User: The target is an HTH cro/C1-type domain-containing protein from Gluconobacter: MPNLTKIIARNVKALRLERDLTISIFAAKAFLSEELVSEIEEGIHRPTPEELLQISEAFQISPSRLLSDH

The starting binder is a nanobody, numbered sequentially along its chain: QVQLQESGGGLVQAGGSLRLSCAASGSISSNDIMGWYRQAPGKEREFVAGITGGGRAYYADSVKGRFTISRDNAKNTVYLQMNSLKPEDTAVYYCAVLKFSTAGGGINWDGVREYWGQGTQVTVSS

The two are predicted to dock like this:
């Protein structure tokens, strides 16, 4: 079974770095705390469905893109 | 299993409005994400709007302020009110559901399935 927390962590970090965003700036755009964003990127916290939508809106991507290991 | 049926598409002049509906069969919970995507000819399918059962809505930048997503949990139906339509909004609009599961019995979801409607055409004439 794929580890969705690690998949999401990898995708969020890659998308943030691709856009040249610091954790602080991205967290502000997504209306999330810096601590929560760090935990997501470290694979410690699995985002809730609402948090996935917040992240999707901040990156302007579909939420399903965050869940895909491709 | 979830089946989705869109309605409300059509031809409209620029500046006009349309309201799309999508009725879901099957069990939809408050944690599930209902949303809308669109695909214009020759382009990749793009996210338009999404909403959870709690009612907080999220939008692509290109539609903010013009489109409103809403959800009727009792009817398992999601709506997209499209105002101030532009020719670039011309696309096939798809309803989608991300259905989250807690098969392990915890409060954190541990699985997700994606369901799609067949699409409804929206054409905005200049």
């Amino acid at each position: 079974m794929p580890n969705l927390t690690k998949i999401i962590a990898r995708n969020v970090k890659a998308l943030r770095l691709e856009r040249d965003l610091t954790i602080s700036i991205f967290a502000a755009k997504a209306f999330l705390s810096e601590e929560l964003v760090s935990e997501i990127e470290e694979g410690i916290h699995r985002p809730t469905p609402e948090e996935l939508l917040q992240i999707s809106e901040a990156f302007q991507i579909s939420p399903s893109r965050l869940l895909s290991d491709h | 299993q979830v089946q989705l049926q869109e309605s409300g598409g059509g031809l409209v002049q620029a500046g006009g409005s349309l309201r799309l509906s999508c009725a879901a069969s099957g069990s939809i919970s408050s944690n599930d994400i209902m949303g809308w995507y669109r695909q214009a000819p020759g382009k990749e399918r793009e996210f338009v709007a999404g909403i959870t059962g709690g009612g907080r809505a999220y939008y692509a930048d290109s539609v903010k302020g013009r489109f409103t997503i809403s959800r009727d949990n009792a009817k398992n139906t999601v709506y997209l009110q499209m105002n101030s339509l532009k020719p670039e909004d011309t696309a096939v609009y798809y309803c989608a559901v991300l259905k989250f599961s807690t098969a392990g019995g915890g409060i954190n979801w541990d699985g997700v399935r994606e369901y799609w409607g067949q699409g409804t055409q929206v054409t905005v004439s200049s």

Where do they meet?

Expert: All structures and binding outcomes here are predictions from a modeled interface, not measurements. The nanobody covers a largely helical surface with hydrophobic residues, including the target's L4, P49, L53, P63 and L67, beside its acidic E50 and E57. CDR2 lies along the target's P49 to Q60, CDR3 reaches toward its L4, R46 and L67, and the framework meets its loop around Q60. Each step mutates the baseline, meaning the best nanobody so far.

User: Does T52N+D110S sacrifice binding strength?

Expert: Yes, predicted strength falls sharply. The binder's T52, in CDR2, rests against the target's P49 and E50, while D110, in CDR3, only grazes the target. The variant cannot be placed reliably, so its contacts are unknown. Losing threonine's methyl group may matter, but the mutations are not separated.

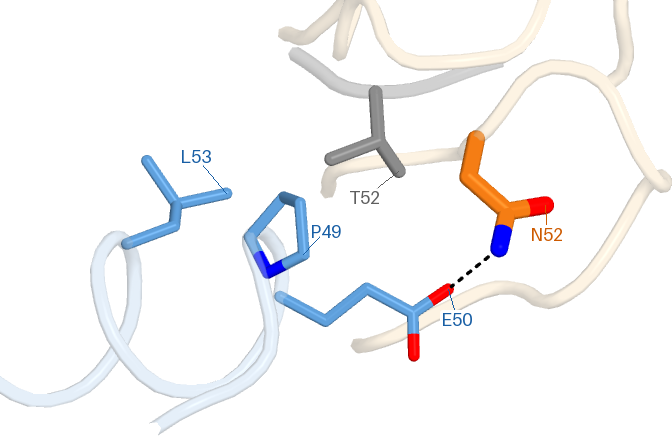
T52N near the target's P49, E50 and L53, with the old side chain gray, the new one orange and target residues blue. In every panel, a dashed line is a polar contact in that particular model; a bond that most other predictions lack is treated as absent in the text.

User: Assess whether I51M+L98S+W109T+D110I damages binding to the target.

Expert: It does; predicted binding suffers badly, and no dependable pose emerges. In CDR3, L98 meets the target's P63, and W109 lies against its L4, I8, R46 and P49. Small polar replacements plausibly give up that hydrophobic cover. I51 and D110 make only faint contact to begin with.

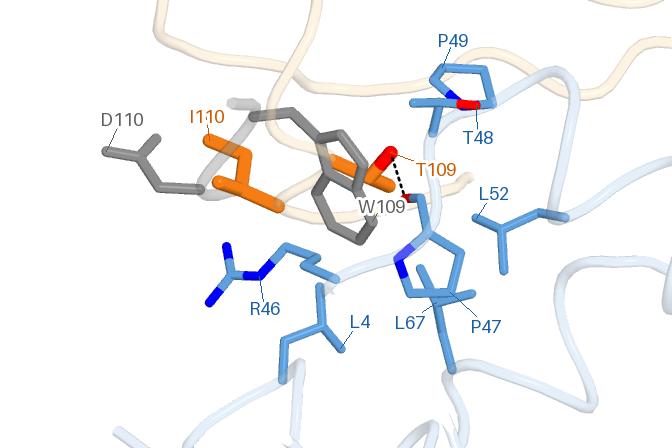
W109T and D110I near the target's L4, R46, P49 and L67.

User: Should I expect G50P to boost binding?

Expert: Yes, a boost is predicted, and this becomes the baseline. The CDR2 glycine only brushes the target's L53, whereas proline sits against its P63. The binder's I33 also reaches P63, and F47 shifts from there to the target's Q60 and I61, though Y58 loses its hydrogen bond to the target's E50. The nonpolar ring probably fills space that glycine leaves empty.

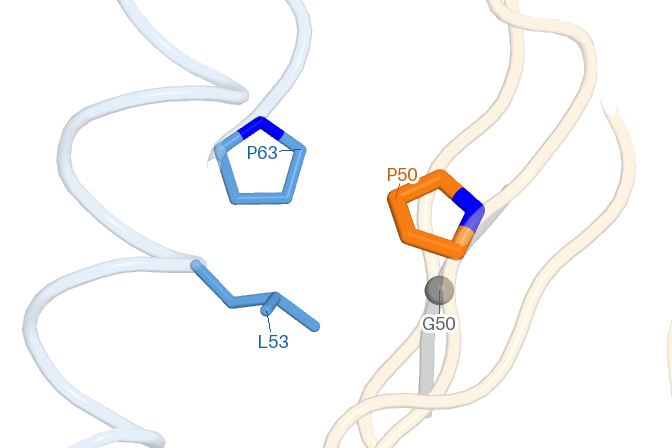
G50P beside the target's L53 and P63.

User: Is N31R+T52D+L98N+D110N likely to be harmful to binding?

Expert: Yes, the prediction is for severe harm, with no trustworthy pose. T52 hydrogen-bonds to the target's E50 in this baseline, and aspartate there could repel that acid. L98N puts a polar group where leucine meets the target's P63 and S64. Either could contribute, while N31, in CDR1, and D110 start out peripheral.

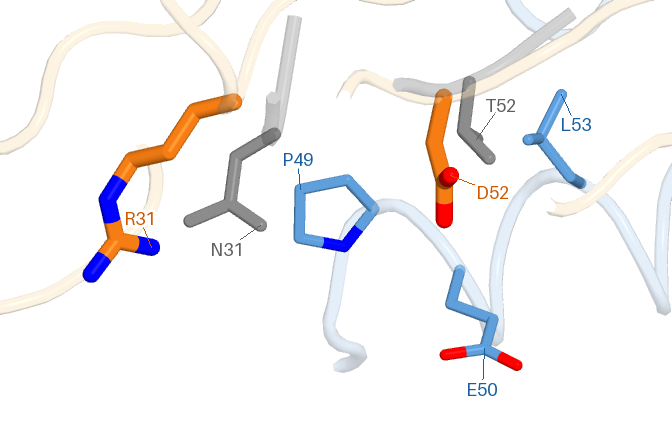
T52D and N31R near the target's P49, E50 and L53.

User: Rate G54N+Y59T+L98Y+W109Q: helps, hurts, or neutral?

Expert: It hurts the predicted binding greatly, leaving the pose uncertain. G54 merely skims the target's E50, and Y59 bonds to its Q60 through backbone, which threonine also has. I would sooner suspect the bulkier residue at 98 or the lost tryptophan ring at 109, but neither is isolated.

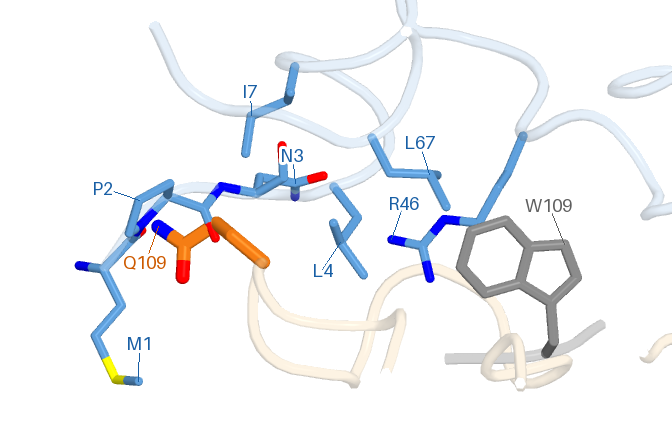
W109Q, overlaid on the baseline pose, near the target's L4, I7, R46 and L67.

User: Does I33F+R56N+Y59N+W109L reduce how well the binder holds onto the target?

Expert: Yes, the modeled hold is much reduced, and the complex has no reliable arrangement. Phenylalanine may crowd the space I33 occupies against the target's P49, L53 and P63. R56N removes a charge now paired with the target's E50, and leucine offers less surface than W109. Their shares, and that of Y59N, remain unclear.

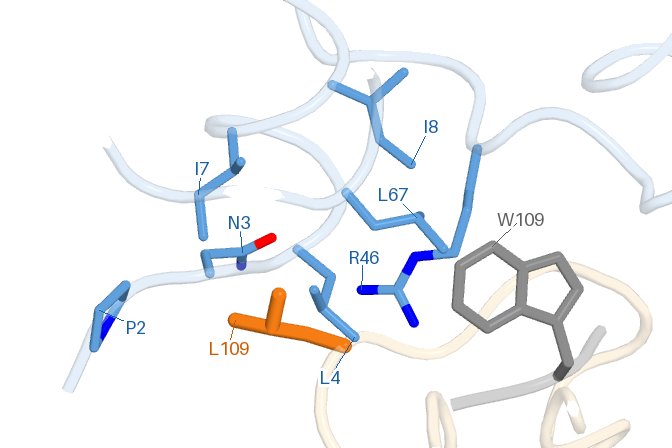
W109L, overlaid on the baseline pose, near the target's L4, I8, R46 and L67.

User: Does I107G+D110F sacrifice binding strength?

Expert: No, predicted strength improves, and both CDR3 mutations join the baseline. Position 107 has no lasting target contact before or after, and F110 grazes the target's L4 and R46 just as aspartate does. Elsewhere, the binder's R56 switches its salt bridge from the target's E50 to E57. These contacts do not clearly explain the gain.

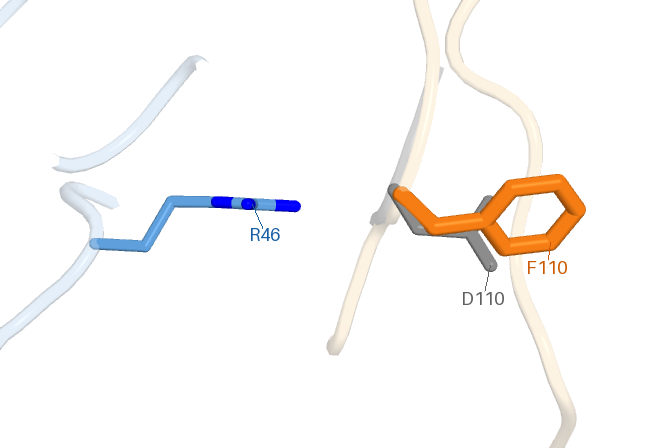
D110F beside the target's R46.

User: Assess whether I51L+T52H damages binding to the target.

Expert: It does; predicted binding suffers. L51, like isoleucine, only brushes the target's L53. H52 keeps threonine's contact with the target's P49 and its hydrogen bond to E50, and the binder's K64 gains a salt bridge to the target's E57. The larger ring may fit less comfortably, but the contacts reveal no cause.

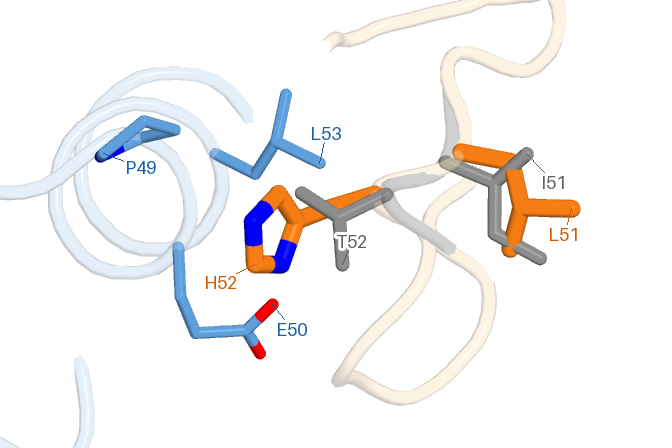
T52H and I51L near the target's P49, E50 and L53.

User: Should I expect G55D+Y58F+L98V+F100Y to boost binding?

Expert: No, expect a steep decline, with no credible pose. G55D puts an acid near the target's E50, and Y58F removes a hydroxyl that, in this baseline, again bonds to E50. L98V shortens the side chain meeting the target's P63, while F100Y adds polarity by its P49 and L52. Even modest changes like these may add up.

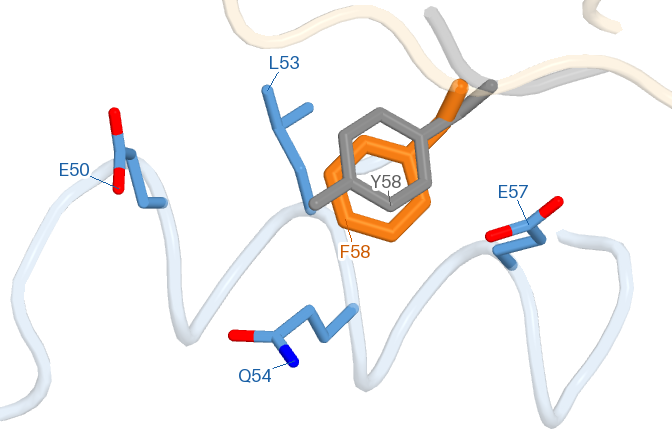
Y58F among the target's E50, L53, Q54 and E57.

User: Is F110Y likely to be harmful to binding?

Expert: No, it is predicted to be about neutral, so F110 stays. Both rings make only glancing contact with the target's L4 and R46, which presumably leaves the added hydroxyl little to do.

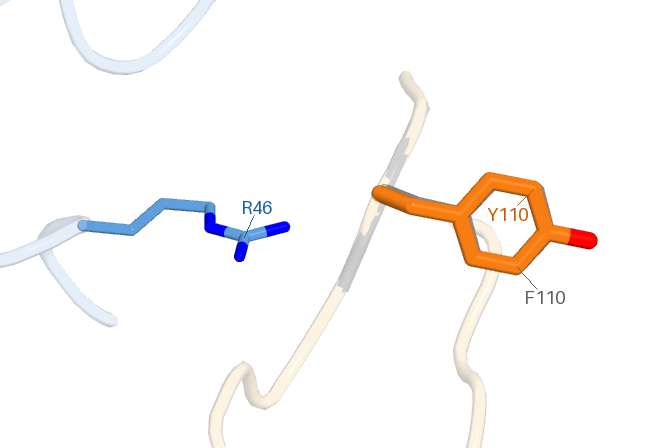
F110Y beside the target's R46.

User: Rate G54S+R56K+Y58V+V112W: helps, hurts, or neutral?

Expert: It helps predicted binding, and all four enter the baseline. In CDR2, S54 adds a hydrogen bond to the target's E50, and K56 lies against E50 and Q54 in place of arginine's salt bridge to E57. V58 keeps tyrosine's contacts with the target's L53 and E57 but gives up E50 and Q54.

In CDR3, V112 touches only the target's L67, whereas W112 spreads across its L4, S64, L67 and S68 and bonds to the L67 backbone. Meanwhile, the binder's W109 loses its contacts with the target's P47 and P49. The broader cover at 112 is an appealing explanation, but the credit belongs to the set.

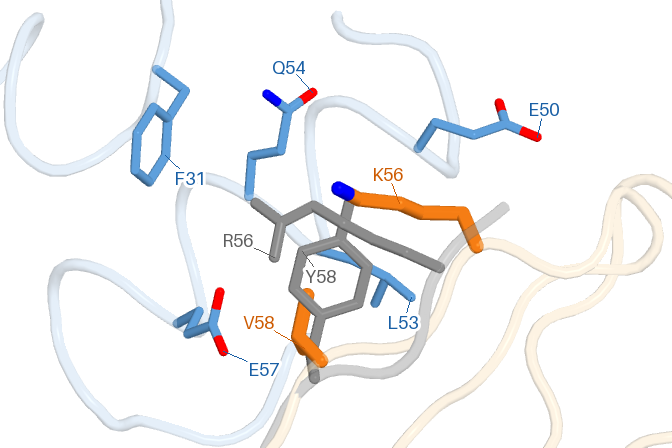
Y58V and R56K near the target's E50, L53, Q54 and E57.

User: Does F110I reduce how well the binder holds onto the target?

Expert: No, the predicted hold is essentially unaffected, and the baseline stands. Phenylalanine only skims the target's L4, and isoleucine makes no persistent contact, suggesting that the ring contributes little directly.

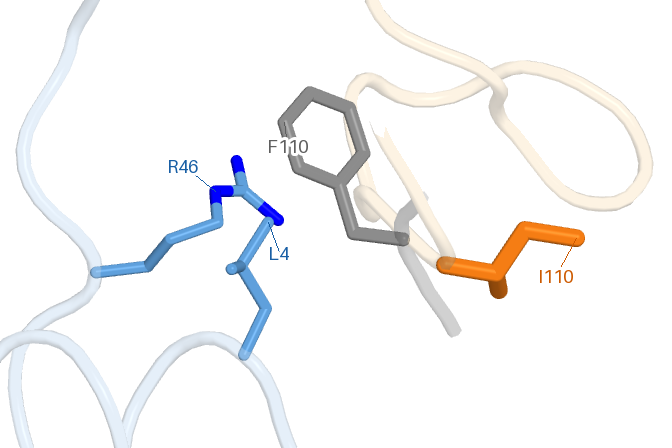
F110I near the target's L4 and R46.

User: Does V58F+W112I sacrifice binding strength?

Expert: Yes, a great deal of predicted strength is lost. I112 retains only the target's L67, without tryptophan's wider cover or backbone bond. F58 adds contact with the target's Q54, yet the binder's T52 loses its bond to the target's E50, and P50 leaves the target's P63. Both a smaller CDR3 footprint and a displaced CDR2 could be responsible.

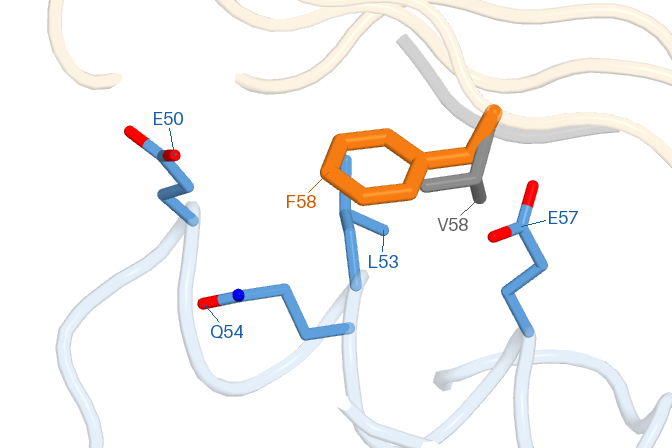
V58F among the target's E50, L53, Q54 and E57.

User: Assess whether K56T damages binding to the target.

Expert: It doesn't; predicted binding is about stable, and K56 is retained. Threonine still touches the target's E50 but no longer reaches its Q54. The lysine forms no salt bridge here, which may be why its charge is dispensable.

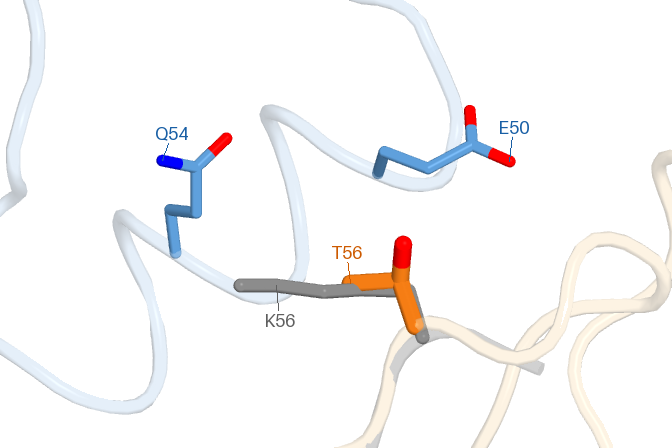
K56T beside the target's E50 and Q54.

User: Should I expect V58K to boost binding?

Expert: No, expect a large decline. Lysine keeps valine's contacts, reaches the target's Q54 and forms a salt bridge with its E57. However, the binder's T52 loses the target's P49 and its hydrogen bond to E50, as it does in the V58F+W112I step. Tyrosine is accommodated at 58 in earlier baselines, so I infer that this particular CDR2 arrangement suits a compact residue. A new salt bridge need not repay what it disturbs.

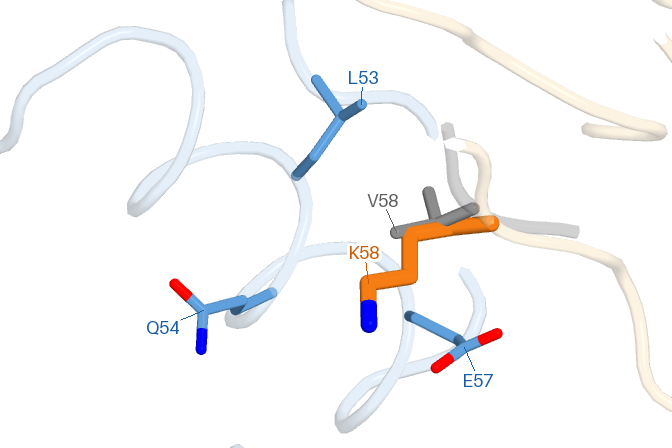
V58K near the target's L53, Q54 and E57.

User: Is T52H+L98G likely to be harmful to binding?

Expert: Yes, very harmful by prediction. H52 touches the target's E50 but lacks threonine's hydrogen bond and its contacts with P49 and L53. Glycine abandons leucine's contacts with the target's P63, S64 and L67, and the binder's W112 loses its bond to the L67 backbone. Both sites plausibly contribute.

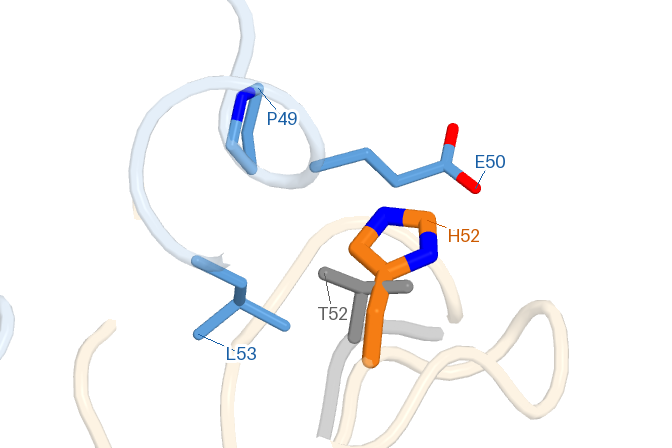
T52H near the target's P49, E50 and L53.

User: Which design comes out best overall?

Expert: The baseline carrying G50P+G54S+R56K+Y58V+I107G+D110F+V112W has a confidently modeled interface and is predicted to bind far better than the start: QVQLQESGGGLVQAGGSLRLSCAASGSISSNDIMGWYRQAPGKEREFVAPITGSGKAVYADSVKGRFTISRDNAKNTVYLQMNSLKPEDTAVYYCAVLKFSTAGGGGNWFGWREYWGQGTQVTVSS

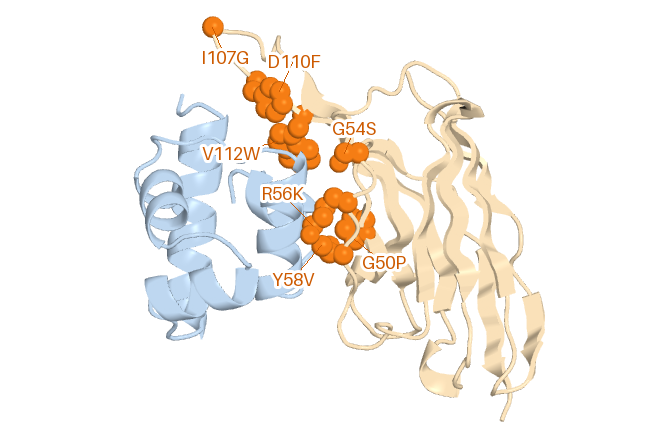
The final complex, with the target pale blue, the binder pale orange and side chains that differ from the start as orange spheres.

User: What does this target want from a binder?

Expert: The predictions favor close nonpolar cover of the target's P49, L52, L53, P63 and L67, supplied by the binder's I33, P50, V58, L98 and F100, with a broad tryptophan at 112 spanning the target's L4 and L67. Proline at 50 is the only gain traced to a single mutation.

Around that patch, they favor small hydroxyl side chains at 52 and 54 bonding to the target's E50. The framework's K64 pairs with the target's E57, while F47, Y59 and D61 engage its Q60 loop. Position 56 accepts lysine or threonine, and 110 accepts phenylalanine, tyrosine or isoleucine.

They argue against lysine at 58, and probably other bulky residues there in the final arrangement. Replacing T52, L98 or W109, or shrinking W112, also accompanies weaker predicted binding, though always alongside other mutations, and W109 is no longer a main contact in the final model. Keeping those residues is the cautious choice, along with avoiding new acids near the target's E50.